# Shaping a minibinder for SarZ

A single cysteine sits among the leucines and glutamines of the binding site on our target, the HTH-type transcriptional regulator SarZ from Cellvibrio sp. PSBB006. The binder has 74 residues in three helices. Every structure and binding effect here is computed, and none is measured.

Target: MYYCIPWNILSRVAMKIPPSLLGAGVQCLSIVYQQLAARLNRQLEPLGLNMTQISLLTHLVHANREETVLGLAQTMQMNQPAVTKAIQAMDVRGWVQKRKCKKDARVSYVTVTADGKDHLNRAQQACVPLLQKTFSGLEEQELRQLIDLLQKINNTAWKSDQPSAE

Starting binder: DENEEYRERFNELMRQAIDLLFEIYENGATDENREEFRRLLSEAYEVYLKMGSDISGEGRAFFHFLFSLMYRFV

Folding the sequences together gives this model.
């Protein structure tokens, strides 16, 4: 005696996605990221900001607290000379304020200034048209679908192989 | 792996934030739901800062700036 298995159940067996199609997906994501990153950097250049400076300025504005240069380097996972250089450049522009620790001259403290907050605001507004252009070929529903698909990747692909039932 | 726990927490917070963002644009913004969106983003931001070093410096910079755009313009 044998069991009859409906065709529609057999067709639900998971199929491997062809490697060339997987490659196309990754290549499209890579090209979009590279093009957007390049254009964002060019948009910020006339405002006197490179990507290191915008990262530090953004963090200092959001955190809204005094931080050490060493603590910033650790938090932002940047090497300390790069952070020191970026902070010095922004201090000269009046976007941050740096002061040395009286007990240890190797320690410098950093806070964002009101001008630094205003400058970040200007950078944010200057980039809105770039983001509009980036997605200009999509309808709103297509952008929502893209967001959903990207979230699905992020929610499944990077998880541990261990069972979730612990 | 502590990085995996942080990634999972970050992804869950971002899922909640984006779900709320879709609700905001579908059903209307209020001071309450904007503040909840910002709270979810701020928590995701703090988790992101703890995630491991495998992320490129450029990728991390891109995240910080785009986080600030979502945070500001909701």

Each candidate mutates the binder and is compared with the working design, initially the starting sequence.

## 1. Glu4Thr/Arg60Asn

Glu4, in helix 1, rests against target Ser160, and Arg60, in helix 3, against target Gln77. With Glu4Thr/Arg60Asn, is binding tightened or loosened?

Result: Seemingly neither, by prediction, so the working design stays. Thr4 keeps its contact, while Asn60 only grazes target Met76. Neither original side chain looks essential.

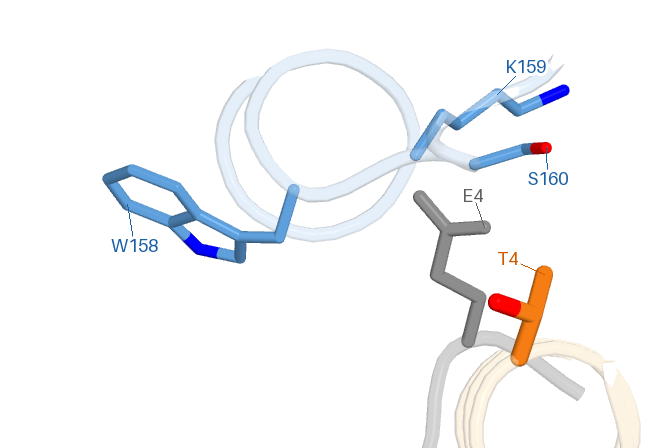
Glu4Thr beside target Trp158, Lys159 and Ser160, with the old side chain gray, the new one orange and target residues blue. Here and below, any dashes link polar atoms that lie close in one sampled model; only those that persist from model to model count as bonds in the text.

## 2. Met51Leu

The binder's Met51, in a loop, hydrogen-bonds through its backbone to target Gln77. What does Met51Leu do to the interaction?

Result: Nothing notable; the predicted interaction holds, and methionine stays. Leucine makes the same backbone bond, which probably explains the tolerance.

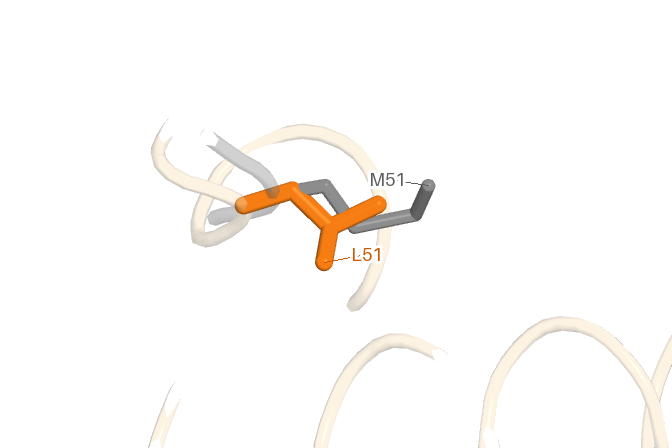
The binder's Met51Leu, with no target residue close enough to draw.

## 3. Asp1Leu/Ala61Lys

Asp1 has no lasting target contact, while Ala61, in helix 3, touches target Met51. If we make Asp1Leu/Ala61Lys, do we lose affinity?

Result: No, we are predicted to gain it, and this becomes the working design. Leu1 remains uninvolved. Lys61 lies against target Met51 and Met78 and hydrogen-bonds to target Thr52 and, through backbone, Ser55. Its long hydrocarbon stem and polar tip plausibly suit this mixed surface, though neither mutation is tested alone.

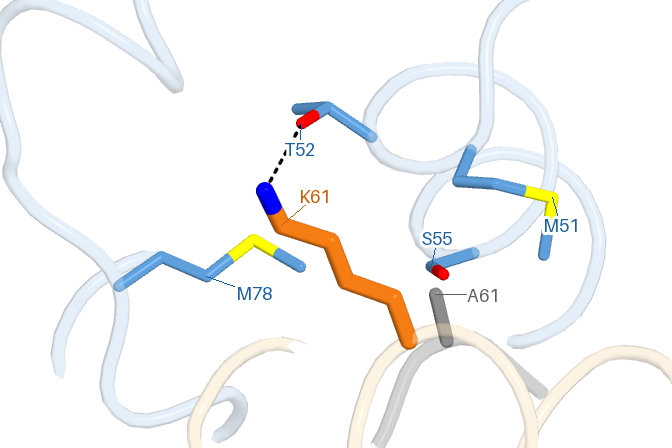
Ala61Lys with target Met51, Thr52, Ser55 and Met78.

## 4. Arg15Gln/Ile18Leu

In helix 1, Arg15 grazes target Gln151, and Ile18 sits against target Ile147 and Gln151. Does binding get worse or better with Arg15Gln/Ile18Leu?

Result: Most likely neither, as modelled, and the pair is set aside. Leu18 keeps both contacts and Gln15 hydrogen-bonds to target Asn155, but Lys61 loses its bond to target Thr52, perhaps offsetting that gain.

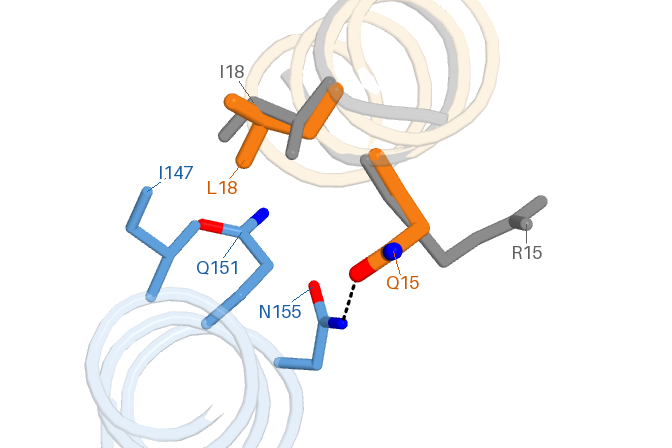
Arg15Gln/Ile18Leu with target Ile147, Gln151 and Asn155.

## 5. Phe22Glu/Phe65Tyr

Phe22, in helix 1, lies against target Arg144 and Ile147. Phe65, in helix 3, nestles among target Ile54, Leu120, Ala123, Gln124 and Cys127. With Phe22Glu/Phe65Tyr, is binding tightened or loosened?

Result: Greatly loosened, the prediction suggests, and the candidate is dropped. No reliable bound arrangement emerges. Losing a ring at 22 or pushing a hydroxyl into the largely hydrophobic pocket at 65 could each be responsible.

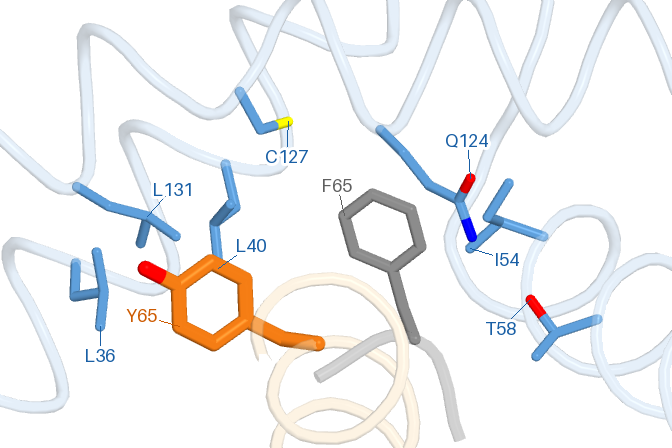
Phe65Tyr, laid onto the earlier design's pose, with target Leu36, Leu40, Ile54, Thr58, Gln124, Cys127 and Leu131.

## 6. Arg72Lys

Arg72, in helix 3, hydrogen-bonds to target Asn121 and leans on Gln124. What does Arg72Lys do to the interaction?

Result: Little; the modelled interaction holds, and arginine stays. Lysine, also long and a hydrogen-bond donor, reproduces both contacts.

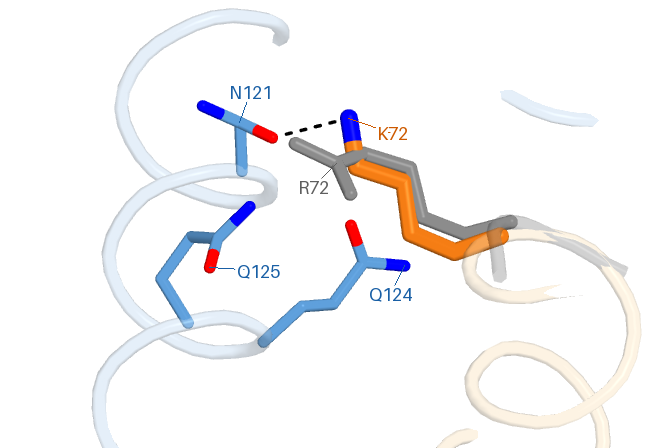
Arg72Lys with target Asn121, Gln124 and Gln125.

## 7. Tyr25Phe/Phe73Gln

Tyr25, in helix 1, hydrogen-bonds to target Glu140 and rests against it and Arg144. Phe73, in helix 3, covers target Gln124, Gln125 and Val128. If we make Tyr25Phe/Phe73Gln, do we lose affinity?

Result: Yes, predicted affinity falls sharply, and the pair is discarded. Phe25 only brushes target Arg144, and Gln73 scarcely reaches target Gln125. Either the missing hydroxyl or the missing ring could explain it.

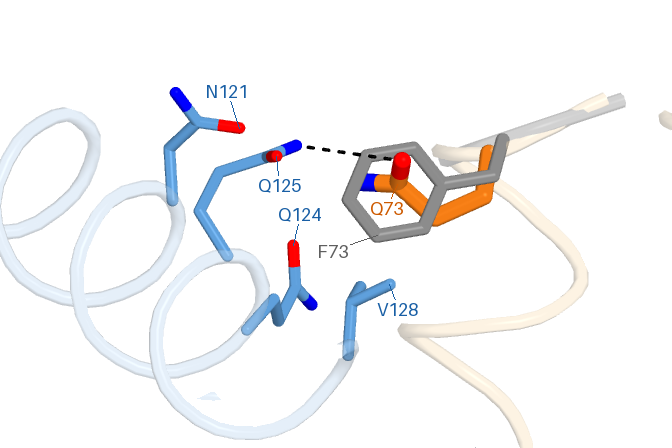
Phe73Gln with target Asn121, Gln124, Gln125 and Val128.

## 8. Tyr25Phe

Here only Tyr25, the partner of target Glu140 and Arg144, changes. Does binding get worse or better with Tyr25Phe?

Result: Most likely neither, by computation, so tyrosine stays. Phe25 again gives up the hydrogen bond, which appears dispensable. That points to Phe73Gln as the main cause of the previous loss, probably because glutamine cannot cover target Val128 as a ring does.

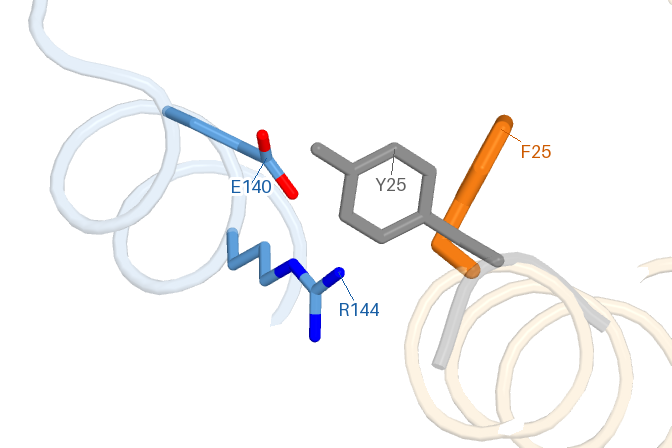
Tyr25Phe with target Glu140 and Arg144.

## 9. Leu66Arg

Leu66, in helix 3, lightly touches target Leu40. With Leu66Arg, is binding tightened or loosened?

Result: Much loosened, by the look of the model, so leucine stays. Arg66 merely grazes target Tyr33. Such slight contacts explain little, but a charge may be costly beside the hydrophobic patch occupied by the binder's Phe62 and Phe65.

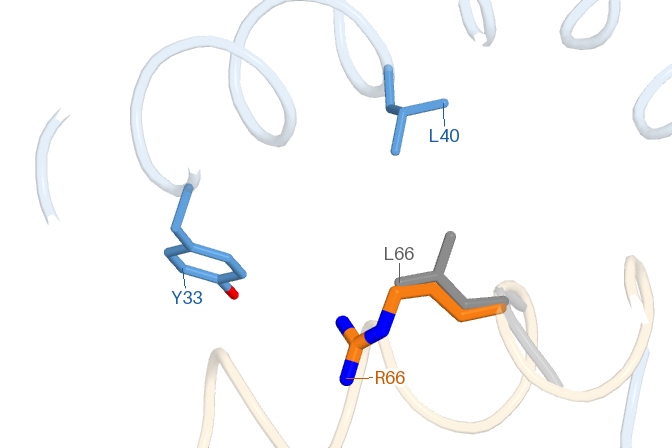
Leu66Arg with target Tyr33 and Leu40.

## 10. Ile18Met/Phe65Gly

Ile18 contacts target Ile147 and Gln151, and Phe65 fills the pocket by target Ile54 and Cys127. What does Ile18Met/Phe65Gly do to the interaction?

Result: It is predicted to loosen it severely, and neither mutation is kept. The binder finds no convincing placement. Glycine would empty the pocket and may destabilize helix 3, although Met18 could contribute.

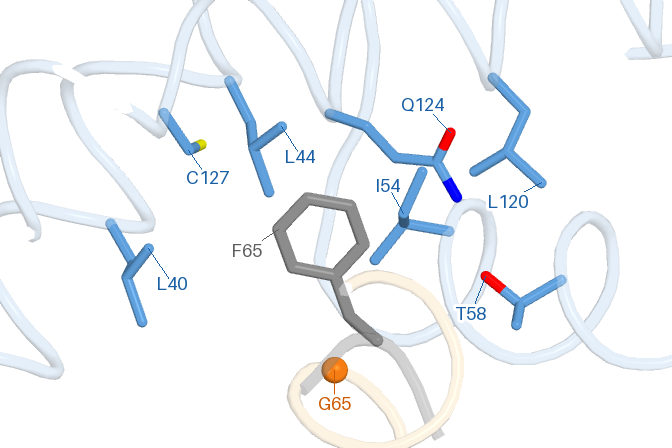
Phe65Gly, laid onto the earlier design's pose, with target Leu40, Leu44, Ile54, Thr58, Leu120, Gln124 and Cys127.

## 11. Glu4Asp/Tyr71Phe

Glu4 touches target Lys159 and hydrogen-bonds to the backbone of Ser160. Tyr71, in helix 3, rests on target His62. If we make Glu4Asp/Tyr71Phe, do we lose affinity?

Result: Yes, computed affinity falls, and the working design stands. Asp4 keeps the hydrogen bond, but Phe71 hardly meets target His62, and the binder's Phe67 loses that contact too. Thinner packing around the histidine may be the cause, though the mutations are not separated.

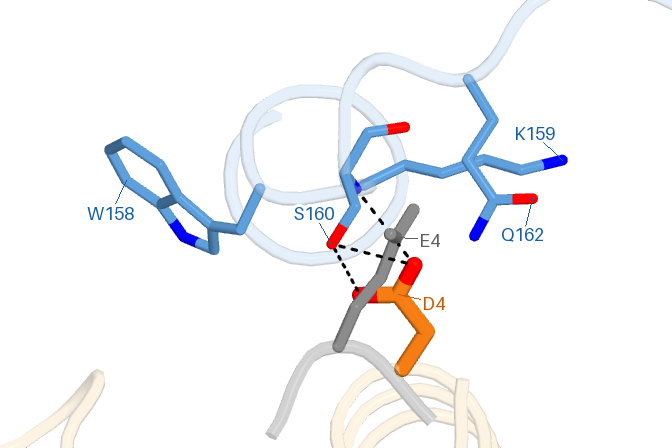
Glu4Asp with target Trp158, Lys159, Ser160 and Gln162.

## 12. Glu26Asp

Glu26, in helix 1, forms a salt bridge with target Arg144 and lies near target Glu140. Does binding get worse or better with Glu26Asp?

Result: Better, most likely, according to the prediction, and Asp26 joins the working design. The shorter acid keeps the salt bridge while sitting clear of target Glu140, plausibly easing repulsion between like charges.

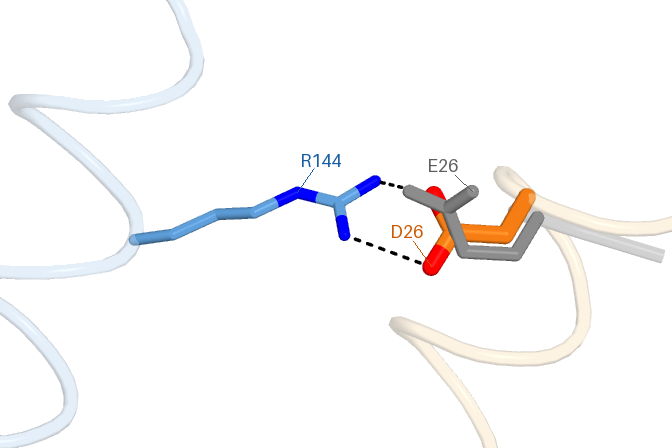
Glu26Asp with target Arg144.

## 13. Arg15Gln/Gln16Arg

Arg15 brushes target Gln151, while neighboring Gln16 has no consistent target contact. With Arg15Gln/Gln16Arg, is binding tightened or loosened?

Result: Seemingly neither, in the model, and the pair is not adopted. Gln15 again hydrogen-bonds to target Asn155, and Arg16 finds no partner. An exposed bond may add little because water competes for it.

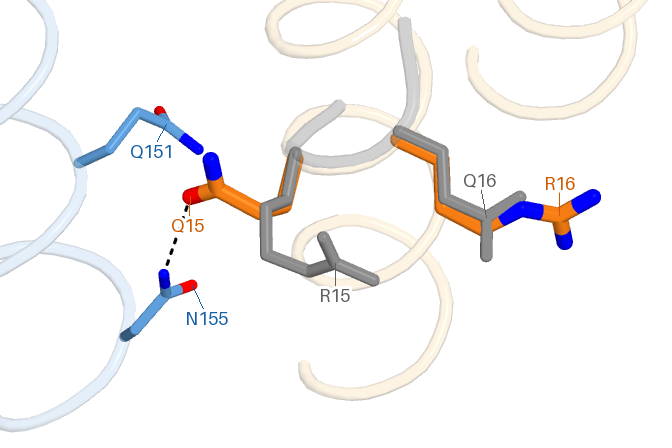
Arg15Gln/Gln16Arg with target Gln151 and Asn155.

## 14. Ser42Asp

Ser42, in helix 2, just reaches target His62. What does Ser42Asp do to the interaction?

Result: It loosens the predicted interaction, so serine stays. Asp42 makes no closer contact, Phe67 slips off target His62, and Lys61 loses target Thr52 and Met78. The added charge may unsettle the fit around the histidine.

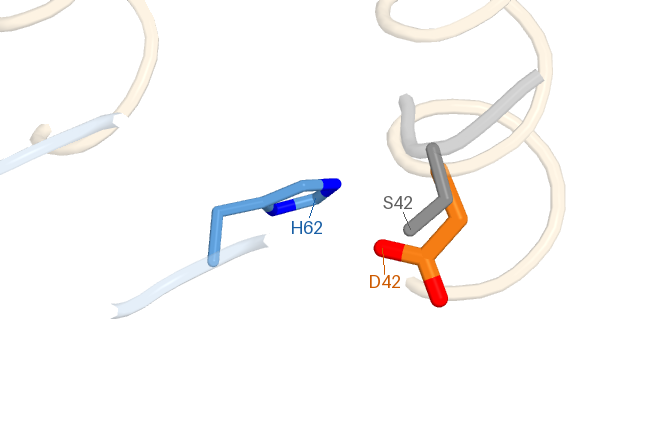
Ser42Asp with target His62.

## 15. Leu1Tyr/Phe22Val

Leu1 has no regular target partner, while Phe22 covers target Arg144 and Ile147. If we make Leu1Tyr/Phe22Val, do we lose affinity?

Result: Yes, modelled affinity drops steeply, and both are discarded. Tyr1 stays uninvolved, Val22 scarcely reaches either target residue, and Ile18 and Phe65 also lose packing. Valine is probably too small, though it is not tested alone.

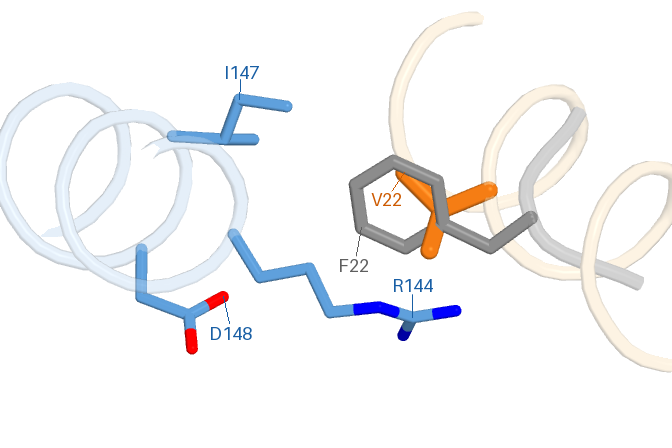
Phe22Val with target Arg144, Ile147 and Asp148.

## 16. Arg15Gln/His64Ile

Arg15 skims target Gln151, and His64, in helix 3, sits against target Ser55, Thr58 and Met76. Does binding get worse or better with Arg15Gln/His64Ile?

Result: Better, most likely, as computed, and both enter the working design. Gln15 hydrogen-bonds to target Gln151 and Asn155, Ile64 keeps histidine's partners, and Arg60 now bonds to the backbone of target Thr75 and Met76. Nonpolar isoleucine may be easier to bury here. Earlier pairs containing Gln15 were neutral, which hints at Ile64 without isolating it.

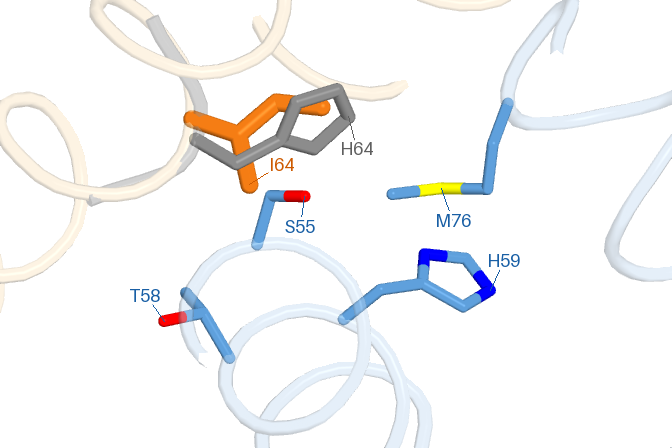
His64Ile with target Ser55, Thr58, His59 and Met76.

## 17. Phe22Tyr/Arg72Lys

Phe22 contacts target Arg144 and Ile147. Arg72 now hydrogen-bonds to target Gln124 and the Asn121 backbone, and also touches Gln125. With Phe22Tyr/Arg72Lys, is binding tightened or loosened?

Result: Seemingly neither, by prediction, so the working design stands. Tyr22 stays on target Arg144 and hydrogen-bonds to its backbone and to Asp148, but leaves Ile147. Lys72 bonds only to target Asn121. Gains and losses may balance.

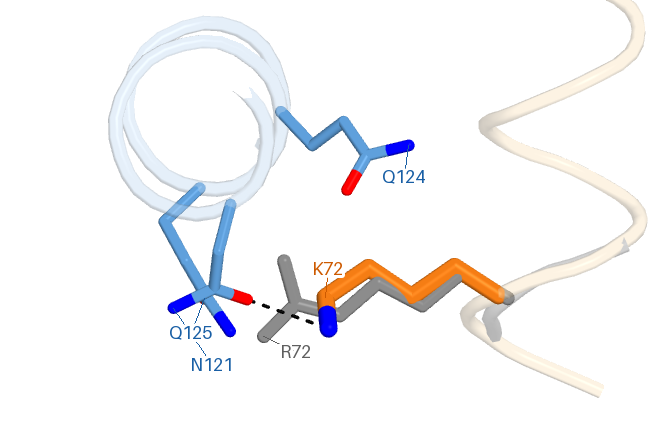
Arg72Lys, from the paired mutation, with target Asn121, Gln124 and Gln125.

## 18. Arg72Lys

Now only Arg72, lying across target Asn121, Gln124 and Gln125, changes. What does Arg72Lys do to the interaction in this background?

Result: Nothing notable; the computed interaction holds, and arginine remains. Lys72 bonds to target Asn121 and leans on Gln124, which apparently suffices. This suggests Tyr22 is roughly neutral too, perhaps because it retains a ring.

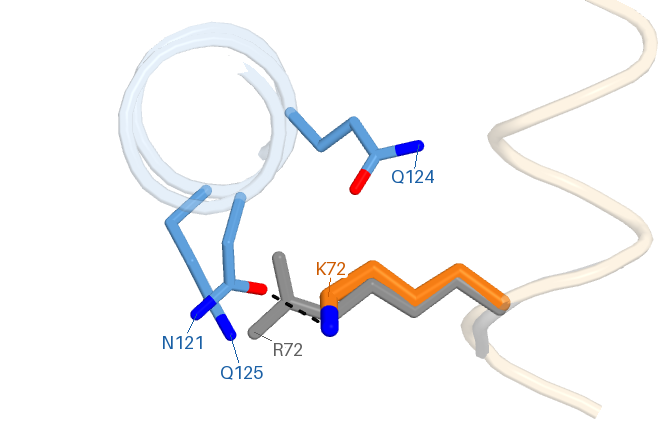
Arg72Lys alone, with target Asn121, Gln124 and Gln125.

## What does SarZ want from a binder?

The best design is candidate 16, carrying Asp1Leu/Arg15Gln/Glu26Asp/Ala61Lys/His64Ile. It is predicted to bind far better than the start, with a confidently modelled interface.

Final binder: LENEEYRERFNELMQQAIDLLFEIYDNGATDENREEFRRLLSEAYEVYLKMGSDISGEGRKFFIFLFSLMYRFV

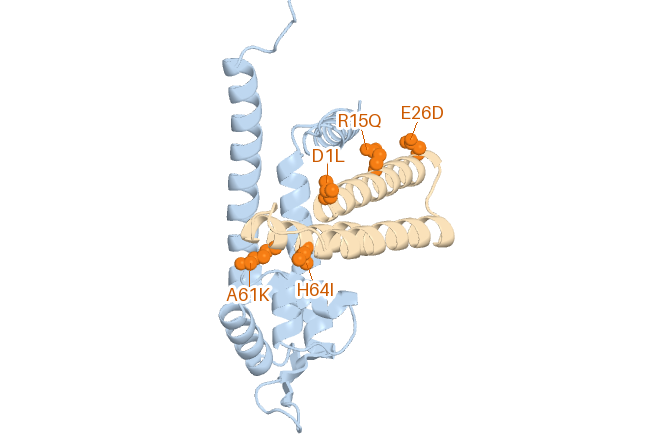
The final complex, with the target pale blue, the binder pale orange and side chains that differ from the start as orange spheres.

The predictions favor a hydrophobic face on binder helix 3: Phe65 in the pocket by target Cys127, Phe73 over target Val128, and leucine at 66. Phe62 and Leu69 extend this face but are untested. Lys61 and Ile64 appear to suit the surface around target Ser55, though each arrives with a second mutation. Position 72 accepts arginine or lysine beside target Asn121.

On helix 1, the predictions favor an aromatic ring at 22 and a short acid at 26, both facing target Arg144. Around target His62, they favor keeping the binder's Ser42 and, less certainly, Tyr71.

They argue against adding charge at 42 or 66, and against giving up the rings at 22 and 73. Both candidates that alter Phe65 fare far worse, although each carries another mutation. Extra hydrogen bonds at the rim do not reliably raise predicted affinity, so preserving the packing comes first.